# Side-chain changes in a nanobody designed against a helix-turn-helix protein

The target was a helix-turn-helix protein from Pseudonocardiaceae, or possibly one domain of it. The site combined acidic and hydrophobic helix surfaces with neighbouring loops and the C-terminal end of the chain.

Target sequence: MSQNLDEFAGNSAADADQARIDAEDCGRLIEVARTEKGWSRTHLAETAGVPETEVIAFEEGRTSPVEPMLSTLLQAMGHI

Starting nanobody: QVQLQESGGGLVQAGGSLTLSCAVSGLTVRYFPMGWFRQAPGKEREFVAAINALRGSTYYTDSVKGRFTISRDNAKNTVFLQMNSLKPEDTAVYYCAAQVVVRSRTIYTEEEYDYWGQGTQVTVSS

A model of the two together, with the target as the first chain:
């Protein structure tokens, strides 16, 4: 269900359905960025100041991408 | 700090083409949604195009589909907007923008974007 897109459903902007961010895509993005740097999940968690279990959950798409975790993890890897 | 700098605007005849560039520093464009918006005089800023993180899926407002192409060069950390078959109604200041904080699941409203360039003027003469 795309329940976080109420303005989306009433919006006349282009392909809004194709402009979605979902938890699986965000988790895969972090996994790709981390493995490209050669970092373990432990190293990412330590650098970001979060529990390793949270990195694992996020990479597996089990936590909401609408929270600041995505930008926190990308910042830890130097991408912002 | 994150900086977005547009270039490539100018005066062009209707039916012509123009390429806009957005040079980005302070963030890696591959990992963030990037967008182009435009604002004509006396109007609200409107969505033009976006390219999503990683896989780079592209999205366009209806009035530019088939004429405009958003792309990026990850090695140069730069986003482009290729504008073909330009019409006088495409006249506007064009802005590049980056989404960092995910607030909803959309990338087509300006409220979802955190960093903005200063804009570049595109003028299409009839």
């Amino acid at each position: 269900m795309s329940q976080n897109l109420d303005e989306f459903a009433g919006n006349s902007a282009a392909d809004a359905d194709q402009a979605r961010i979902d938890a699986e895509d965000c988790g895969r993005l972090i996994e790709v960025a981390r493995t490209e740097k050669g970092w373990s999940r432990t190293h990412l968690a330590e650098t970001a100041g979060v529990p390793e279990t949270e990195v694992i959950a996020f990479e597996e798409g089990r936590t909401s991408p609408v929270e600041p975790m995505l930008s926190t993890l990308l910042q830890a890897m130097g991408h912002i | 700090q994150v900086q977005l700098q547009e270039s490539g605007g100018g005066l062009v005849q209707a039916g012509g083409s123009l390429t806009l560039s957005c040079a980005v520093s302070g963030l890696t464009v591959r990992y963030f949604p990037m967008g182009w918006f435009r604002q004509a005089p006396g109007k609200e800023r409107e969505f033009v195009a976006a390219i999503n993180a990683l896989r780079g899926s592209t999205y366009y407002t209806d009035s530019v589909k088939g004429r405009f192409t958003i792309s990026r060069d990850n090695a140069k950390n730069t986003v482009f907007l290729q504008m073909n078959s330009l019409k006088p109604e495409d006249t506007a200041v064009y802005y590049c923008a980056a989404q960092v904080v995910v607030r909803s699941r959309t990338i087509y409203t300006e409220e979802e974007y955190d960093y903005w360039g200063q804009g570049t003027q595109v003028t299409v003469s009839s």

All structures and outcomes described here were computed predictions, not experimental measurements. Changes were made only to the binder, and numbering runs sequentially along each chain, without an antibody scheme.

## The interface edge, CDR1 and CDR3

The first variant combined P33T in CDR1 with T109R and E110Q in CDR3. Pro33 had grazed target Ile21, while Thr109 and Glu110 had no lasting contacts. The substitutions enhanced predicted affinity and were carried forward.

None of the new residues engaged the target steadily, but the binder shifted. Its Leu54 reached target Arg28, its Ser104 hydrogen-bonded to target Gln18, and its Arg105 paired with target Asp15. The benefit was probably indirect and could not be assigned to any one change.

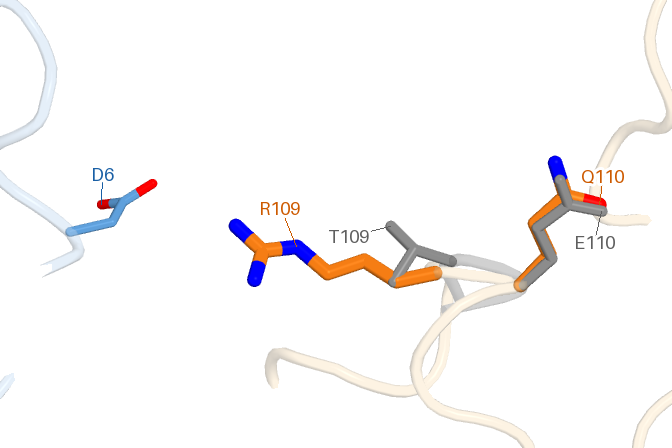
T109R and E110Q are shown with target Asp6, with old side chains in gray, new ones in orange and target residues in blue. Dashes in these pictures mark polar contacts in a single prediction; some don't hold up in repeat predictions, and the text doesn't count them.

R109T restored threonine where the arginine had no regular partner. The change left the predicted interaction about level with the best design so far and was not kept. Threonine also stayed free of the target, suggesting that arginine had not been essential to the earlier gain.

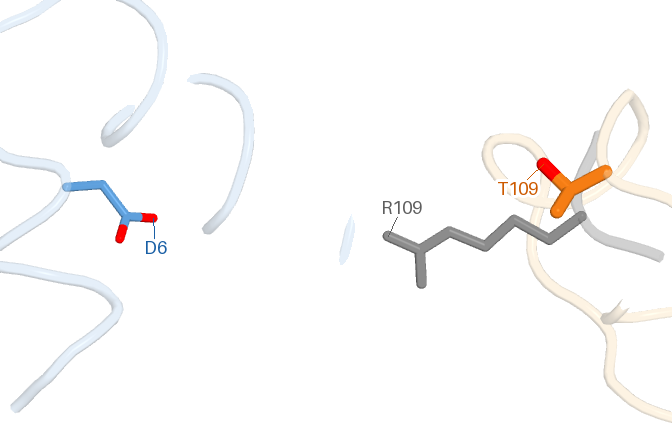
R109T is shown with target Asp6.

T28W replaced a CDR1 threonine that lay against target His79 and hydrogen-bonded to it, including backbone to backbone. The binder was now predicted to bind far less readily. Tryptophan still touched His79, but the hydrogen bonds disappeared, and binder Leu27 and Tyr115 left target Ile80. The bulky ring probably kept the loop from sitting close to the target's tail.

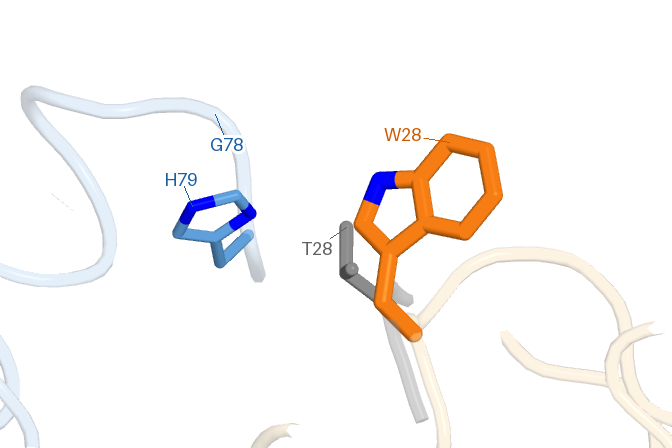
T28W is shown with target Gly78 and His79.

R109S put a small polar residue in place of the unengaged Arg109. With this change, predicted affinity stayed about where it was, and arginine was retained. Serine found no steady partner either, consistent with a tolerant position.

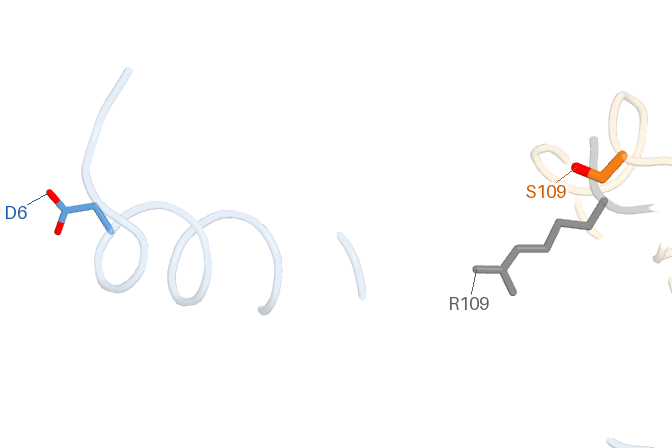
R109S is shown with target Asp6.

S104I removed a CDR3 hydroxyl from a residue that hydrogen-bonded to target Gln18 and Asp22. The substitution greatly enhanced predicted affinity and gave the new best design so far.

Isoleucine itself only brushed target Asp25, but its neighbours found new partners. Binder Arg103 formed a salt bridge with target Asp22, binder Val101 packed against the same residue, and binder Arg105 settled on target Ile21. Salt bridges to target Asp15 and Asp25 were lost, as was the contact with target Arg28. A branched, nonpolar residue may have favored a CDR3 arrangement worth more than the polar contacts it displaced.

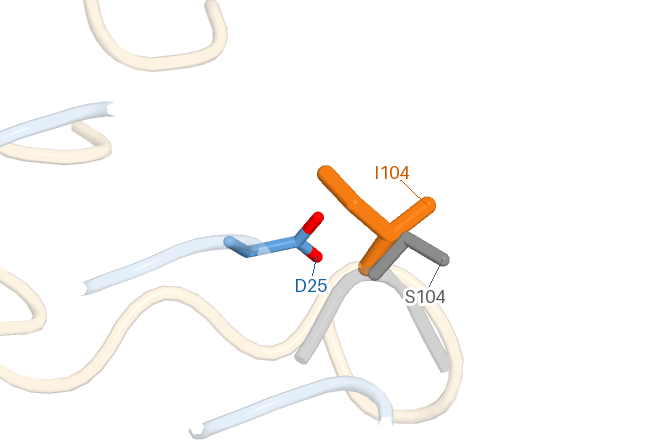
S104I is shown with target Asp25, with the old binder laid onto the new pose.

## Around target Asp22, Glu36 and Ile80

L27Q, F32V and R103L were introduced together. Leu27 had rested on target Ile80, Phe32 had covered target Leu74, His79 and Ile80, and Arg103 had paired with target Asp22. The main finding was a much weaker predicted interaction. No reliable pose emerged, so the new contacts were unknown, although removing both hydrophobic bulk and a charge pair was a plausible cause.

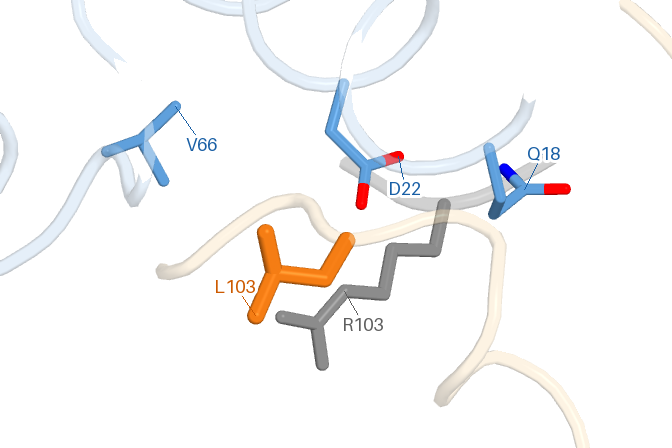
R103L is shown with target Gln18, Asp22 and Val66.

The next variant carried R30Y, V100L and Y115F. Arg30 had formed a salt bridge with target Glu36, Val100 had skimmed target Glu67, Leu70, Ser71 and Ile80, and Tyr115 had leaned on Ile80. This binder was expected to bind far less readily. Leu100 met target Ser71 and Phe115 stayed on target Ile80, but Tyr30 had no stable partner. The missing salt bridge was a likely contributor, alongside packing lost by binder Phe32 and Val101.

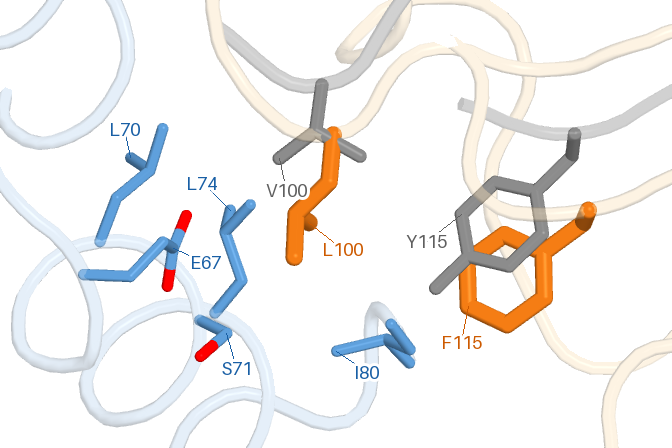
V100L and Y115F are shown with target Glu67, Leu70, Ser71, Leu74 and Ile80.

R30S changed only the arginine paired with target Glu36. With it, predicted affinity fell sharply. Serine made no lasting contact, and binder Val101 came away from target Asp22. This single change suggested that position 30 needed the reach and positive charge of arginine to engage the glutamate.

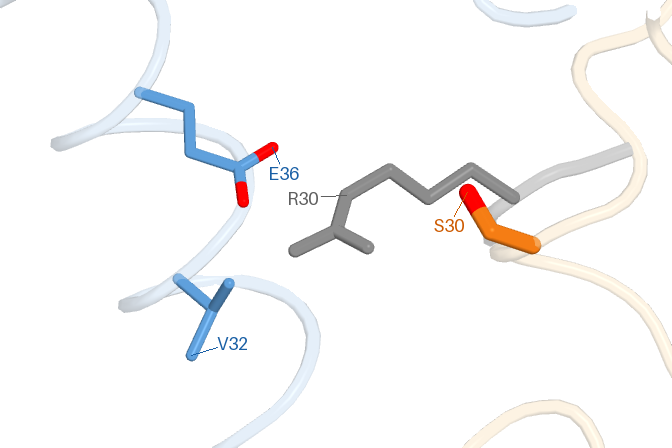
R30S is shown with target Val32 and Glu36.

L27F, Y31F and R103G altered the leucine on target Ile80, the arginine on target Asp22, and a tyrosine that hydrogen-bonded to target Glu36 while touching target Leu29, Ala33 and His79. The substitutions greatly reduced predicted affinity. Both phenylalanines preserved the earlier packing, but Phe31 had no hydroxyl to offer Glu36, and Gly103 hardly reached Asp22. A restored salt bridge between binder Arg55 and target Asp25 apparently could not compensate.

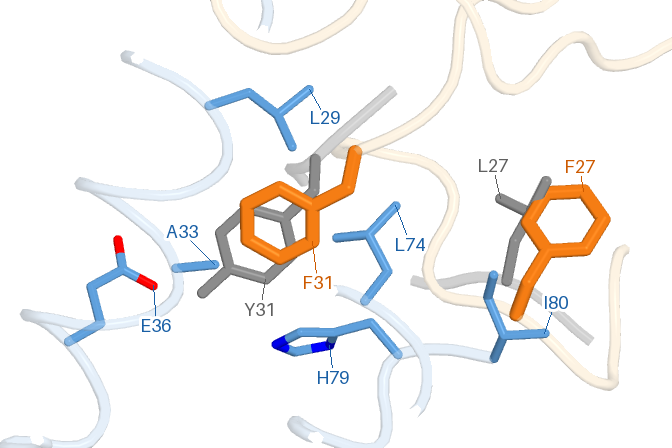
Y31F and L27F are shown with target Leu29, Ala33, Glu36, Leu74, His79 and Ile80.

G26L, R30T and Y31F replaced a glycine at the fringe of target His79 and Ile80, together with both binder partners of target Glu36. The combination markedly weakened the modelled interaction. The pose moved, Leu26 remained peripheral, and neither Thr30 nor Phe31 bonded to the glutamate. Phe31 added packing against target Leu74, but nonpolar contact seemed a poor exchange for the polar bonds.

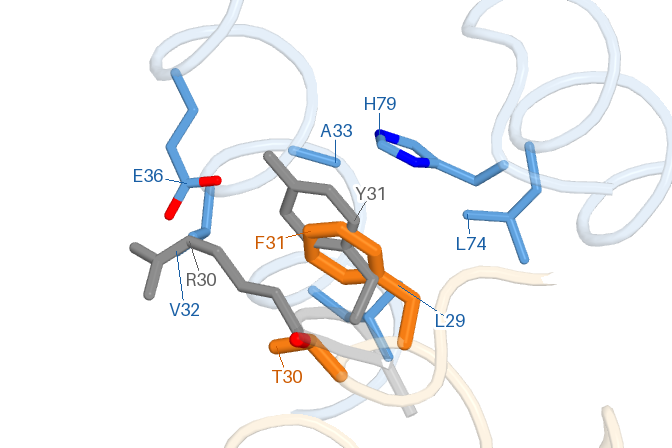
Y31F and R30T are shown with target Leu29, Val32, Ala33, Glu36, Leu74 and His79.

## CDR1 and its neighbours

V29I added a methylene group to a CDR1 residue that had no persistent contact with the target. The binder was now predicted to bind more readily, and this variant became the best design so far. Ile29 also stayed off the target, and binder Val101 lost its contact with target Asp22, so the contacts did not explain the gain. Better packing within the binder was one possibility.

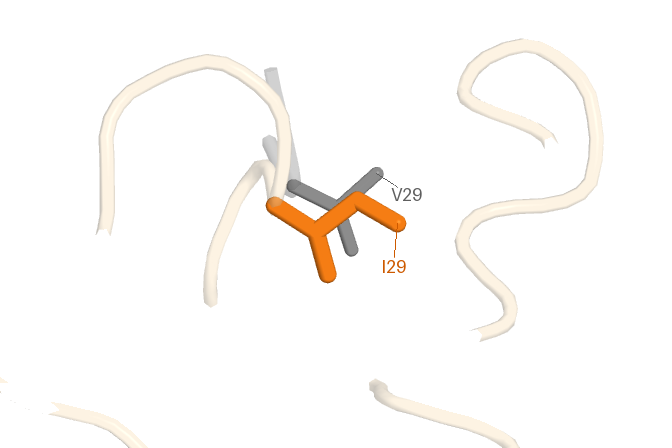
V29I is shown with no target residue close enough to be drawn.

R30H, L54I and Y115E affected the salt bridge to target Glu36, the CDR2 contact with target Leu29 and Val32, and the ring on target Ile80, respectively. With these changes, predicted affinity dropped steeply. The binder could not be placed with confidence. Histidine is shorter than arginine and mostly uncharged, and glutamate suits a nonpolar surface poorly, so either could have contributed.

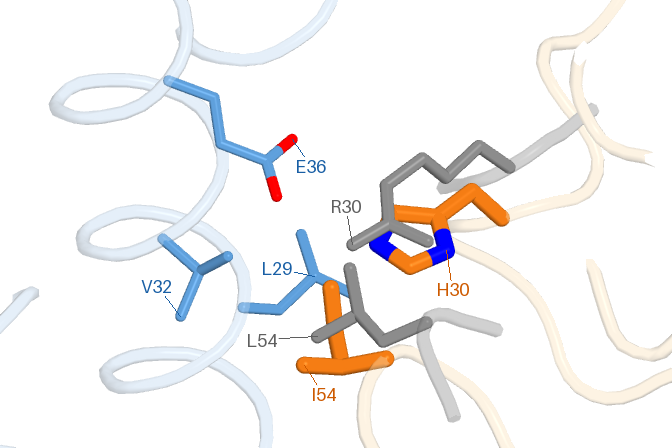
L54I and R30H are shown with target Leu29, Val32 and Glu36.

T28K, R30L and Y108R replaced the threonine bonded to target His79, the arginine paired with target Glu36, and a tyrosine that by then had no steady contact. The substitutions strongly reduced computed affinity. In a shifted pose, Lys28 touched His79 without hydrogen bonding, while Leu30 and Arg108 were unengaged. The result agreed with the earlier single changes at binder positions 28 and 30.

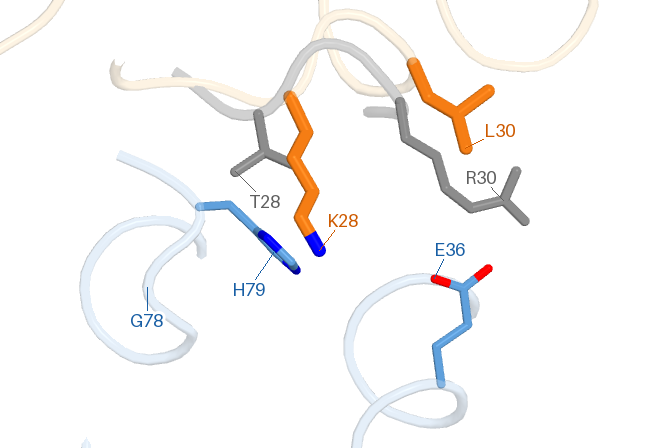
T28K and R30L are shown with target Glu36, Gly78 and His79.

## CDR3 at target Asp22, Val66 and Glu67

R103I changed only the arginine that packed against target Asp22 and formed a salt bridge with it. The predicted interaction became much weaker. Isoleucine kept the packing but could not pair with the charge, and binder Val101 left target Val66 and Glu67. New contacts with target Leu29 and Leu70 did not offset this, suggesting that the charge pair helped hold CDR3 in place.

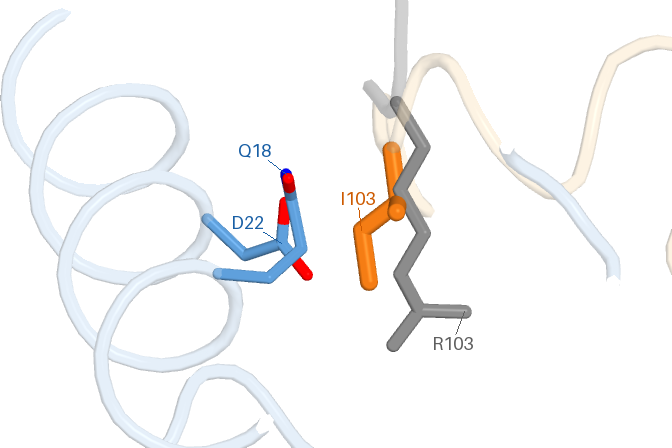
R103I is shown with target Gln18 and Asp22.

L27P, T28A and R103L altered residues that had engaged target Ile80, His79 and Asp22, respectively. The resulting binder was modelled as binding far less readily. The pose shifted, Pro27 moved onto target His79, and Ala28 lost steady contact. Leu103 lay against target Asp22 and Pro65 without a salt bridge, while binder Phe32 left target Leu74 and His79. Disruption of both loops probably contributed.

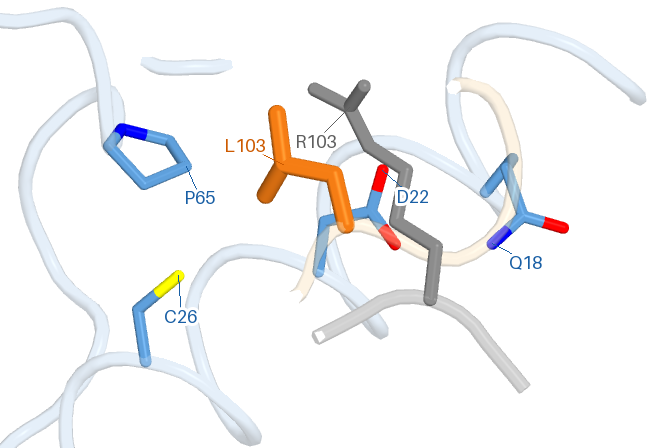
R103L is shown with target Gln18, Asp22, Cys26 and Pro65.

V101E introduced an acid where valine had packed against target Val66 and Glu67. With this change, predicted affinity fell by a wide margin. Glu101 only grazed target Leu70, binder Arg103 lost its salt bridge to target Asp22, and binder Tyr115 left target Ile80. Repulsion from target Asp22 and Glu67 was a likely reason, compounded by the loss of a compact nonpolar group.

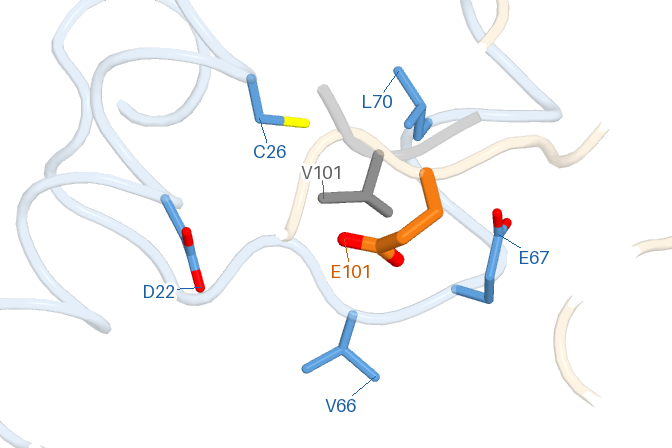
V101E is shown with target Asp22, Cys26, Val66, Glu67 and Leu70.

## The aromatic residues of CDR1

T28S, Y31F and R109S were combined next. Thr28 had bonded to target His79, Tyr31 had bonded to target Glu36 while touching target Ala33 and His79, and Arg109 had brushed target Leu5. The substitutions greatly reduced predicted affinity.

Ser28 preserved the threonine's contacts, Ser109 was unengaged, and Phe31 packed more widely but lost the bond to target Glu36. Because R109S had been neutral in an earlier design, the missing tyrosine hydroxyl was the leading suspect, although Y31F was never tested alone.

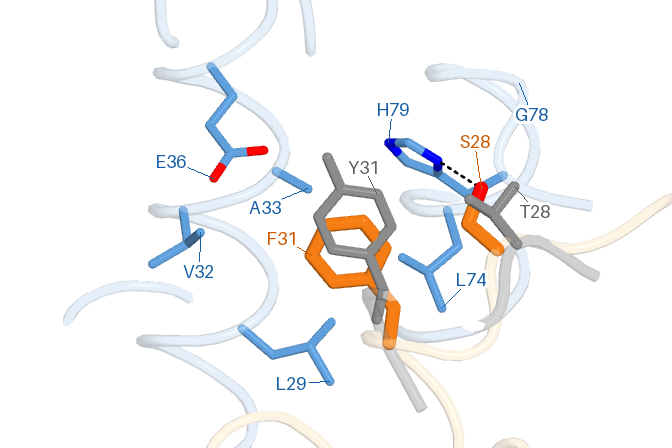
Y31F and T28S are shown with target residues including Leu29, Ala33, Glu36, Leu74 and His79.

G26V, Y31W and F32H changed the glycine bordering the target's tail, the tyrosine bonded to target Glu36, and the phenylalanine covering target Leu74, His79 and Ile80. Together they severely weakened the predicted interaction. The binder shifted, and Val26 reached target Ile80. Trp31 packed broadly and hydrogen-bonded to target His79 instead of Glu36, while His32 retained only target Ile80. The larger ring at 31 and the more polar ring at 32 may both have disturbed the fit.

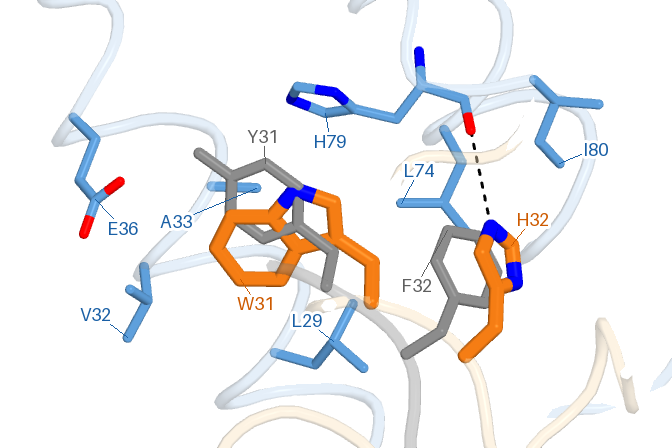
Y31W and F32H are shown with target residues including Glu36, Leu74, His79 and Ile80.

## The interface as a whole

The best design overall was the V29I variant, which also carried P33T, S104I, T109R and E110Q. Its predicted binding was far better than that of the starting nanobody, and its interface was modelled with confidence.

Final sequence: QVQLQESGGGLVQAGGSLTLSCAVSGLTIRYFTMGWFRQAPGKEREFVAAINALRGSTYYTDSVKGRFTISRDNAKNTVFLQMNSLKPEDTAVYYCAAQVVVRIRTIYRQEEYDYWGQGTQVTVSS

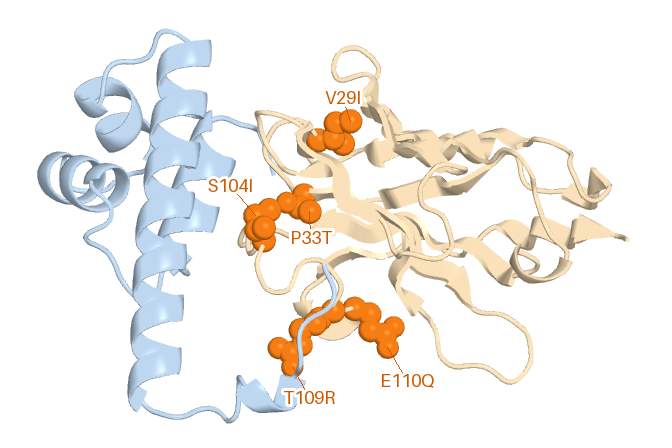
The final complex is shown with the target in pale blue, the binder in pale orange and the side chains that differ from the start as orange spheres.

The predictions favored a binder that met target Glu36 with Arg30 and probably the hydroxyl of Tyr31, and met target Asp22 with Arg103. They also favored a small residue such as Thr28 that could hydrogen-bond to target His79. Nonpolar packing surrounded these bonds: binder Leu27, Phe32 and Tyr115 on target Ile80, binder Leu54 on target Leu29 and Val32, and binder Val101 on target Val66 and Glu67. Binder Arg105 added packing against target Phe8 and Ile21.

The predicted gains came from positions with little direct contact in the resulting models, notably isoleucines at binder positions 29 and 104. The changes to avoid, according to the predictions, were removal of the positive charge at 30 or 103, a bulky residue at 28, an acid at 101, and probably any trade of the Tyr31 hydrogen bond for extra packing.